The edge of a beta sheet poses an awkward chemical problem. Its backbone offers hydrogen bonds that water already satisfies, so a binder has to supply equally good partners while fitting around a mixture of greasy and charged side chains. Here the site is a set of strands on Stage 0 sporulation protein M from Kurthia, and the binder is a 66-residue miniprotein.

The target sequence, which may be one domain of the protein, is: MYTTKIVKDEMEITTIVDQAEVAFGENLSGTVYIEGCEDEAKIDFIQLEVVRKDRITGDEKTLLKHDIQMVGNVKSKQAEMIVFEIVPDDRWMEEPTTSELILRTSLQLFGEEIMRAEDNFVYNNQ

The starting binder is: GEEPEVRYVIRTYFPETDEDVTVAFEVPESVAEKNRLVIRAFAKGDYNYIIIKVGDEEFSFEFPIQ

Structure prediction before any mutation:
């Protein structure tokens, strides 16, 4: 289990990755919590992104992206909660010595910057 | 009466085919408030799949790969 937290303006995004070392053929799974948003209408979307990043050049390649938007009034003041399960593909095994895999969680607010949290993970090729 | 619904709009980008796929669905507000959103997306054969669960509600979408 691996936890990353980003806090800005009393808003908090927490990403929990169930296992940071994902066995070959197994899925990347976890949970995203968003807390402290008093006006839920300010949230445009939540983005989950799997990225491969070259360690030398910093070049990034998106392997998967989900933009999740909830329309309507969810009345709970408790955390918004997204459980995710992302299925790997062959590109998760490419360039294992020169690149790293990142789960990027973003919260896009209307008319404002994206809040982002990143978690490194490893996909084991056995 | 009738219970208000929450609408989810989910856009998934599949980079292998450079395709964006958007799905939308609605669940009762009481279901959305009590349950987590579970998303699975994958390519298999000639199709991209998106499977979404909210409590006991399940939504499955299949899209031919262009």
């Amino acid at each position: 289990m691996y936890t990353t937290k980003i806090v800005k303006d009393e808003m908090e995004i927490t990403t929990i990755v169930d296992q940071a070392e994902v066995a070959f053929g197994e899925n990347l799974s976890g949970t995203v919590y968003i807390e402290g948003c008093e006006d839920e209408a300010k949230i445009d979307f939540i983005q989950l992104e799997v990225v491969r990043k070259d360690r030398i050049t910093g070049d990034e390649k998106t392997l998967l992206k989900h933009d999740i938007q909830m329309v309507g009034n969810v009345k709970s003041k408790q955390a918004e909660m997204i459980v995710f399960e992302i299925v790997p593909d062959d590109r998760w095994m490419e360039e294992p010595t020169t690149s790293e895999l990142i789960l990027r969680t973003s919260l896009q607010l209307f008319g404002e910057e994206i809040m982002r949290a990143e978690d490194n993970f490893v996909y084991n090729n056995q | 009466g009738e219970e208000p619904e929450v609408r989810y709009v989910i856009r998934t980008y599949f980079p292998e085919t450079d395709e964006d796929v958007t799905v939308a669905f609605e669940v009762p507000e009481s279901v959305a408030e009590k349950n987590r959103l579970v998303i699975r997306a994958f390519a298999k054969g000639d199709y991209n799949y998106i499977i979404i669960k909210v409590g006991d509600e399940e939504f499955s979408f299949e899209f031919p790969i262009q």

In the starting model, the binder's first strand pairs with the target backbone from K65 to V71, and its third strand pairs with target V83 and E85. A binder loop reaches target L63 and R91. All structures and effects on binding here are computed by a structure prediction model, and none is measured. Each design makes one replacement in the template, meaning the best binder so far.

We begin with P to Q at position 15, where the binder's loop proline rests against target L63 and R91. The predicted effect on binding is neutral, and the template stays. Glutamine keeps both neighbours, reaches target K61 and T62, and forms hydrogen bonds to R91 and the L63 backbone. These bonds may only repay the cost of losing water and the stiffness of proline.

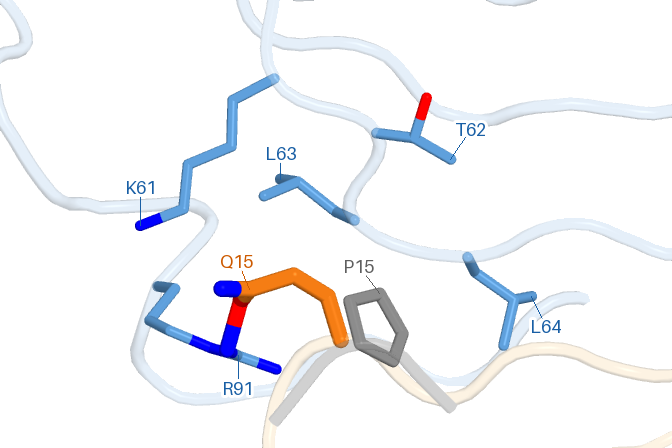
P to Q at position 15 near target T62, L63 and R91, with the old side chain gray, the new one orange and the target's residues blue. Throughout, dashed lines are the polar contacts of just the one model drawn; the description keeps to bonds found in a majority of the models.

Next is I to R at position 39, in the third strand. The isoleucine lies against target H66 and I68, and its backbone bonds to E85. This variant is predicted to be a much weaker binder than the template, and the model cannot place it reliably. A long, charged side chain is probably a poor fit for this partly greasy spot.

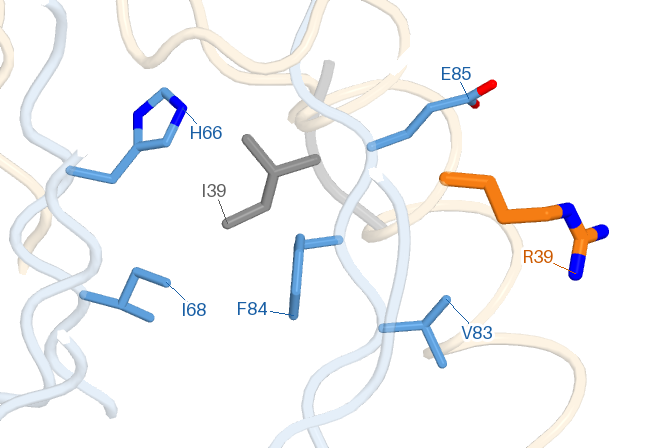
I to R at position 39, laid onto the template's pose, with target H66, I68 and E85.

Its neighbour, an arginine with no consistent target contact, is changed by R to K at position 40. Where this replacement is made, computed affinity is preserved, so the template keeps arginine. Lysine touches target V87, but trading one flexible positive side chain for another seems to matter little.

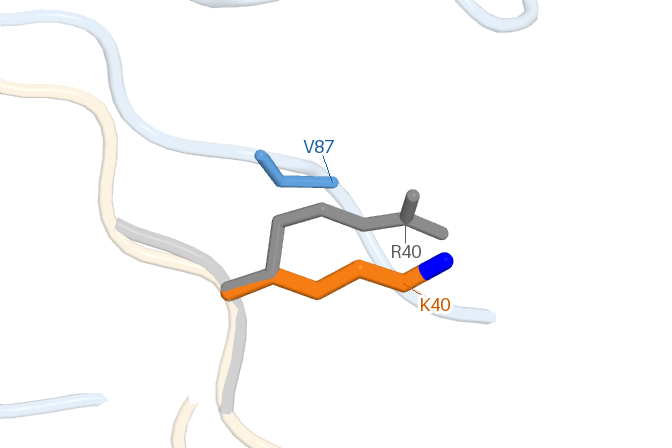
R to K at position 40 beside target V87, with the old binder laid onto the new pose.

V to P at position 38 replaces a third-strand valine that only grazes target V83. The complex shows impaired binding in the prediction, and its arrangement becomes uncertain. Proline lacks a backbone NH and restricts the chain's angles, so it probably distorts the strand between binder L37 and I39, both of which bond to the target.

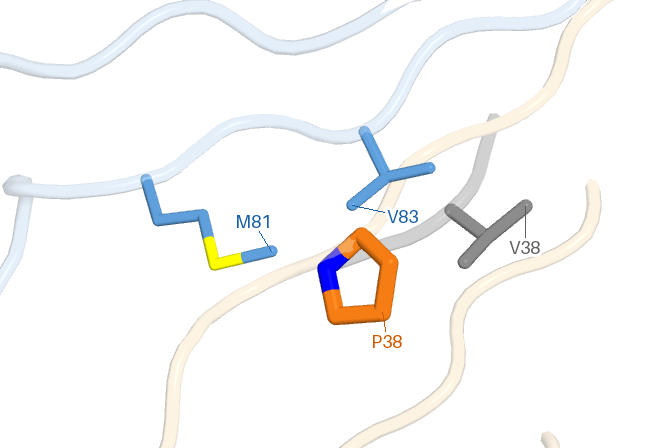
V to P at position 38, with target M81 and V83.

P to F at position 15 returns to the proline beside target L63 and R91. With phenylalanine in place, predicted binding is far weaker than for the template, and no dependable complex emerges. Since glutamine is tolerated, proline itself is not essential. The rigid aromatic ring may simply be too bulky here.

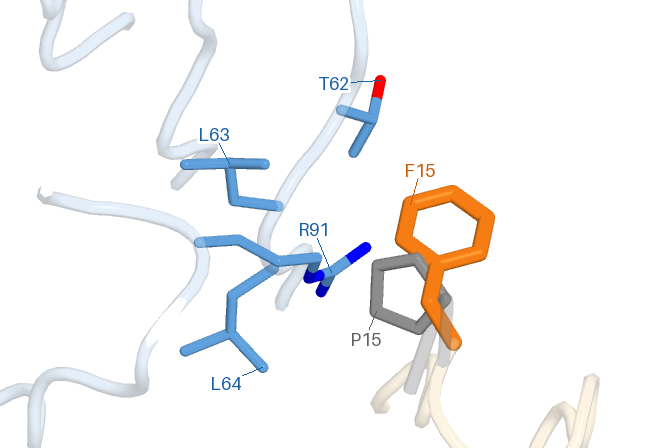
P to F at position 15, laid onto the template's pose, with target L63, L64 and R91.

In the first strand, Y to D at position 13 removes a tyrosine that leans on target K65 and shares a backbone hydrogen bond with it. The verdict is that this variant is expected to bind much worse, with no clear docking position. An acid near lysine sounds attractive, but aspartate is short, favors strands poorly and cannot cover the lysine's hydrocarbon stem as a ring can.

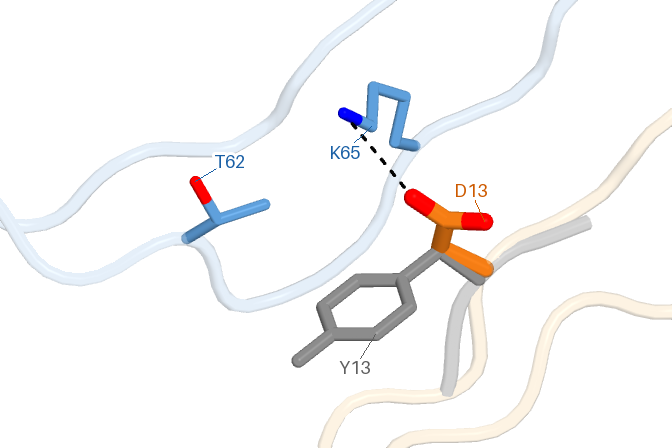
Y to D at position 13, with target T62 and K65.

E to K at position 16 reverses the charge of a loop glutamate that forms a salt bridge with target R91. Predicted binding moves downward. The lysine only brushes target D89, D90 and R91, while binder E29 and E33 settle against target V74. Those gains apparently cannot make up for losing the salt bridge and putting two positive charges close together.

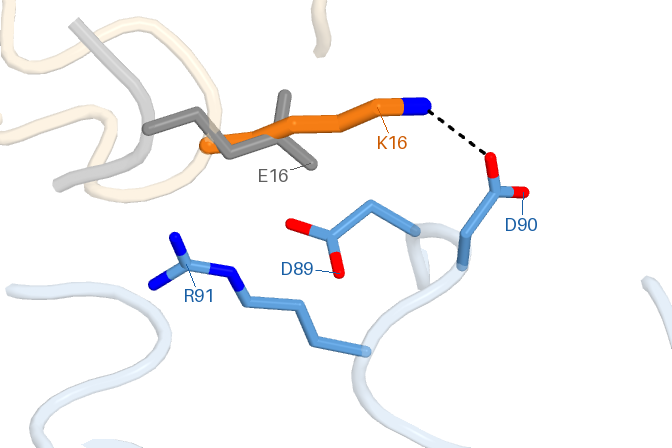
E to K at position 16, with target D89, D90 and R91.

Y to E at position 8 alters the first-strand tyrosine that lies against target M70. The result is modelled as a far weaker binder, with no trustworthy placement. Methionine's flexible, sulfur-containing side chain sits well against aromatic rings, and glutamate likely offers it too little nonpolar surface.

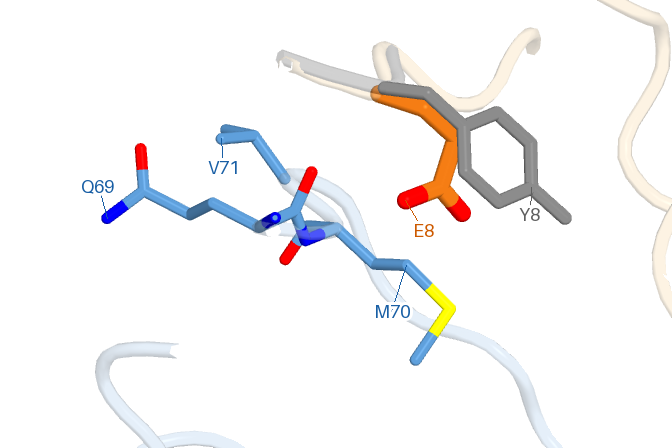
Y to E at position 8, laid onto the template's pose, with target Q69, M70 and V71.

P to L at position 15 puts an aliphatic side chain where proline meets target L63 and R91. Computed affinity slips, and the model is unsure how the chains meet. Leucine and phenylalanine both fare worse than glutamine, which suggests that a larger residue here needs polar groups to earn its place.

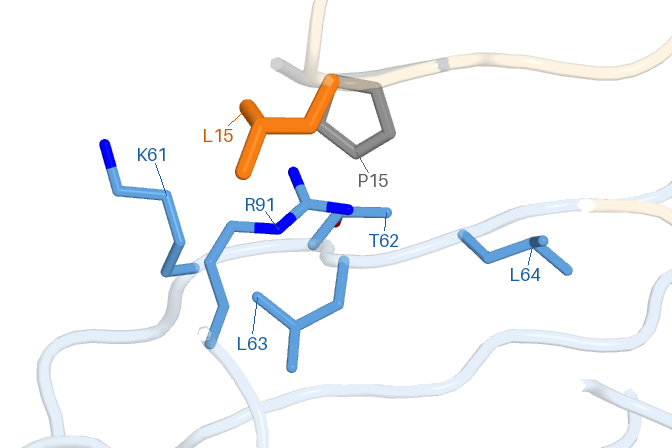
P to L at position 15, with target T62, L63 and R91.

Just before the third strand, R to D at position 36 replaces a loop arginine that rests on target V83. Following this replacement, predicted binding is impaired and the complex is poorly defined. Aspartate holds its charge close to the backbone, which may be uncomfortable beside a nonpolar valine.

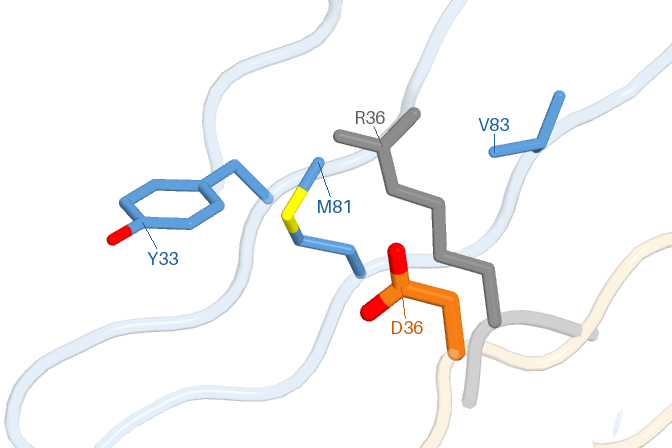
R to D at position 36, with target Y33, M81 and V83.

T to H at position 12 changes a first-strand threonine that both touches target H66 and hydrogen bonds to it. With histidine there, binding is expected to be far weaker than for the template, and the model finds no convincing fit. Threonine is compact and suits strands, whereas a ring probably crowds H66 and misses the hydrogen bond.

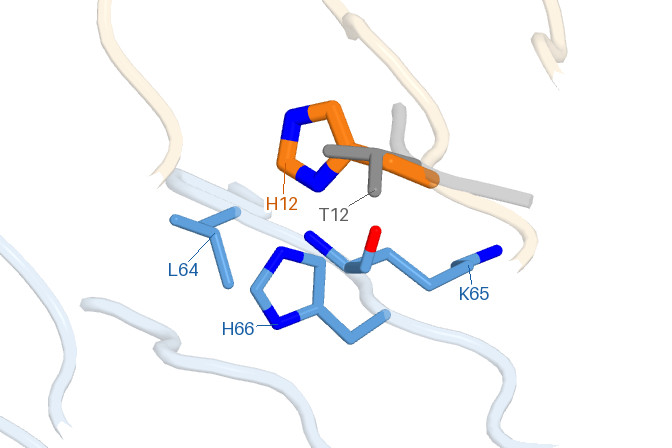
T to H at position 12, with target L64, K65 and H66.

I to V at position 39 trims one carbon from the isoleucine that contacts target H66 and I68. For this variant, the prediction is much worse binding, without a settled arrangement. Valine is also greasy and branched, so reach may be what is missing, though the contacts alone do not explain so large a loss. Together with arginine, it suggests a spot that is particular about shape.

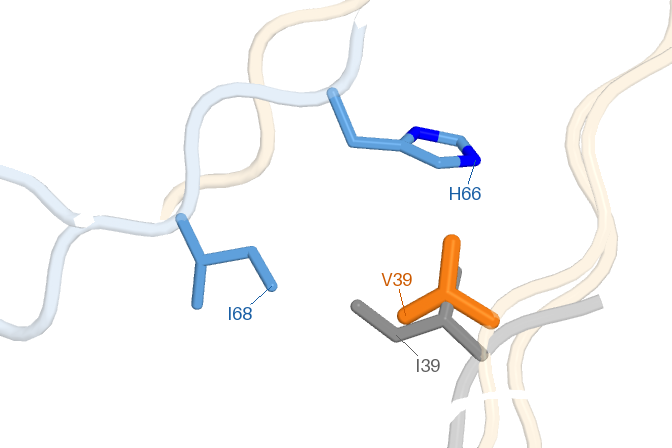
I to V at position 39, with target H66 and I68.

In the binder's first helix, E to H at position 29 replaces a glutamate that skims target N73, V74 and K75. The computed direction for binding is downward, and the docking is uncertain. Losing a negative charge near K75, or some helix stability, could contribute, but such faint contacts give no firm explanation.

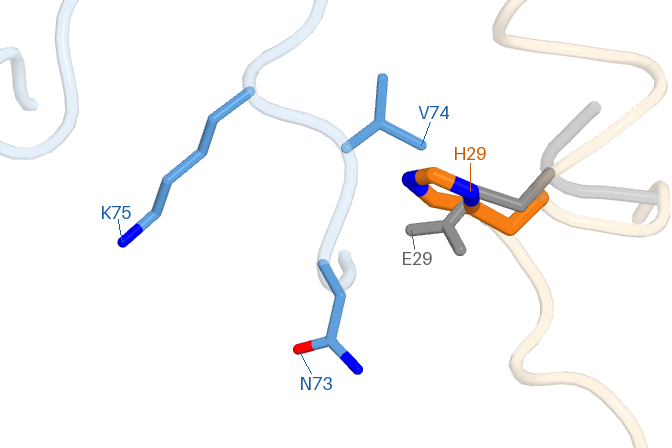
E to H at position 29, with target N73, V74 and K75.

V to M at position 38 lengthens the side chain that just reaches target V83. This design is predicted to bind about as well as the template and is not carried forward. Methionine lies against target E85 to no evident benefit. Set beside the proline result, this suggests that the position mainly needs a regular strand backbone.

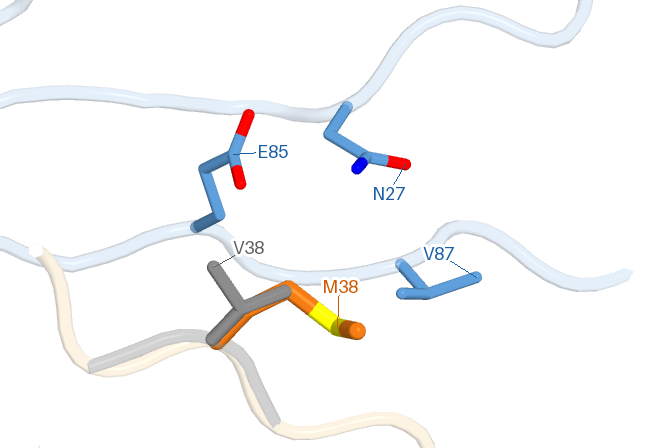
V to M at position 38 with target N27, E85 and V87, the old binder laid onto the new pose.

R to A at position 36 cuts the arginine on target V83 back to a methyl group. Predicted affinity climbs, and this design becomes the template. Alanine sits against target M81, and new backbone bonds join binder L37 to target M81 and binder I39 to target V83, as though the pairing has slid by two residues. Since aspartate fares worse, the advantage seems to lie in being both small and uncharged.

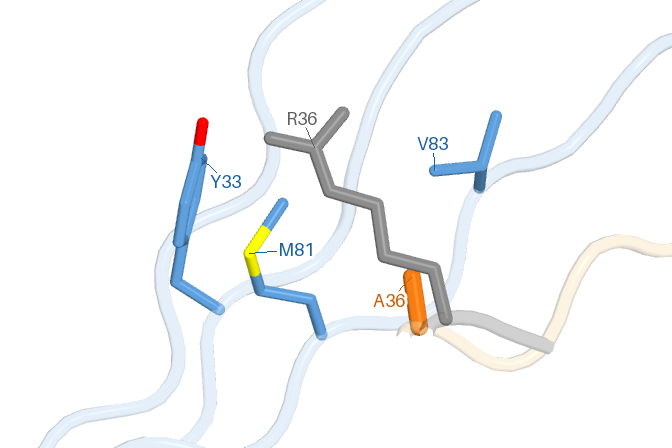
R to A at position 36, with target Y33, M81 and V83.

With A36 retained, V to I at position 9 enlarges a first-strand residue whose backbone bonds to target Q69. The complex shows improved binding in the model, making this the new template. The bond to Q69 persists, while binder L37 gains contact with target I68 and binder A41 forms a backbone bond to target E85. Because the gains lie elsewhere, isoleucine may act indirectly by steadying the binder's sheet.

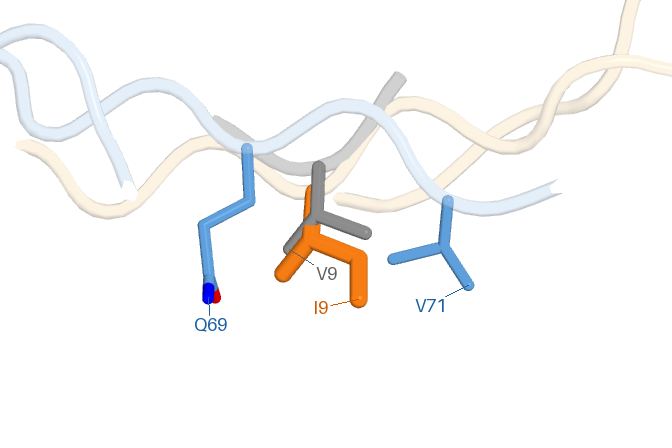
V to I at position 9, with target Q69 and V71.

R to E at position 40 reverses a charge that, in the current template, rests against target E85 and forms a salt bridge with it. With glutamate in place, predicted binding is stronger, and the template is updated again. E40 lies on target V87. Binder V6, I9 and R11 gain contact with target M70, Q69 and D67 respectively, while binder Y13, F14 and P15 lose contact with target T62, L64 and R91.

Giving up the salt bridge may let the third strand slide back toward its original pairing and the first strand sit more snugly. Touching V87 is unlikely to be the whole reason, since lysine does so in the starting binder without a gain.

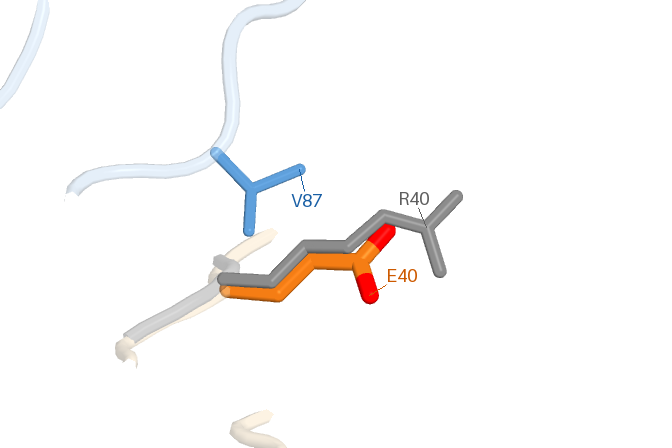
R to E at position 40 beside target V87, with the old binder laid onto the new pose.

A to T at position 41 adds a hydroxyl and a methyl to a third-strand alanine that hardly reaches target H66. This variant is expected to bind about the same, so alanine stays. Threonine only brushes target H66 and D89, and binder I9 loses its side-chain contact with target Q69. The added atoms seem to find little to hold.

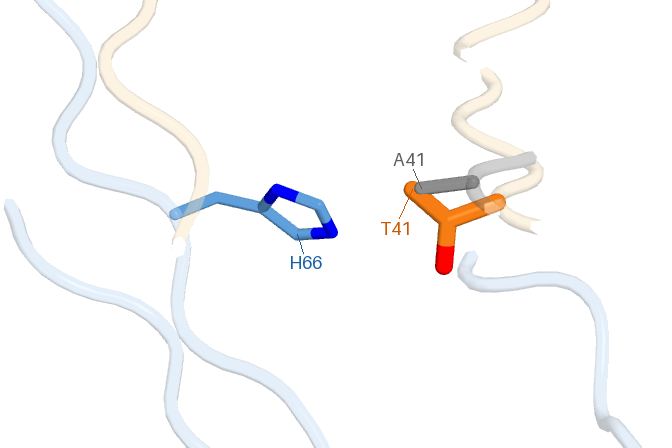
A to T at position 41, with target H66.

The best design overall combines R to A at position 36, V to I at position 9 and R to E at position 40. It is predicted to bind far better than the starting binder, and the model is confident of its interface.

Its sequence is: GEEPEVRYIIRTYFPETDEDVTVAFEVPESVAEKNALVIEAFAKGDYNYIIIKVGDEEFSFEFPIQ

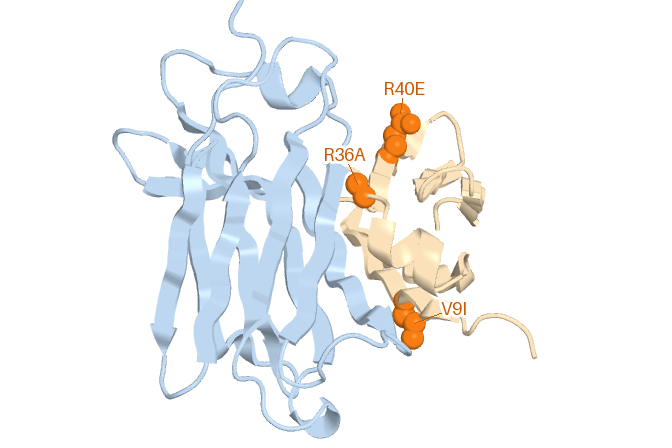
The whole final complex, with the target pale blue, the binder pale orange and the side chains that differ from the start as orange spheres.

For this target, the predictions favor a binder that pairs with two strand edges. Binder positions 7, 9, 11 and 13 bond to the target backbone at V71, Q69, D67 and K65, while positions 37 and 39 pair along target V83, E85 and V87. The preferred side chains are tyrosine at 8 against target M70, a compact hydrogen bonder such as threonine at 12 beside target H66, tyrosine at 13 over target K65, isoleucine at 39 against H66, and an acid at 16 facing target R91. Binder I10 and L37 cover target I68, although neither is varied here.

Around that core, the predictions favor isoleucine at 9, a small neutral residue at 36 and, with those two in place, glutamate at 40. They also favor keeping glutamate at 29, and allow proline or glutamine at 15. They argue against acids at 8, 13 or 36, a ring at 12, large greasy residues at 15, a positive charge at 16, proline at 38, and either shortening or charging the side chain at 39.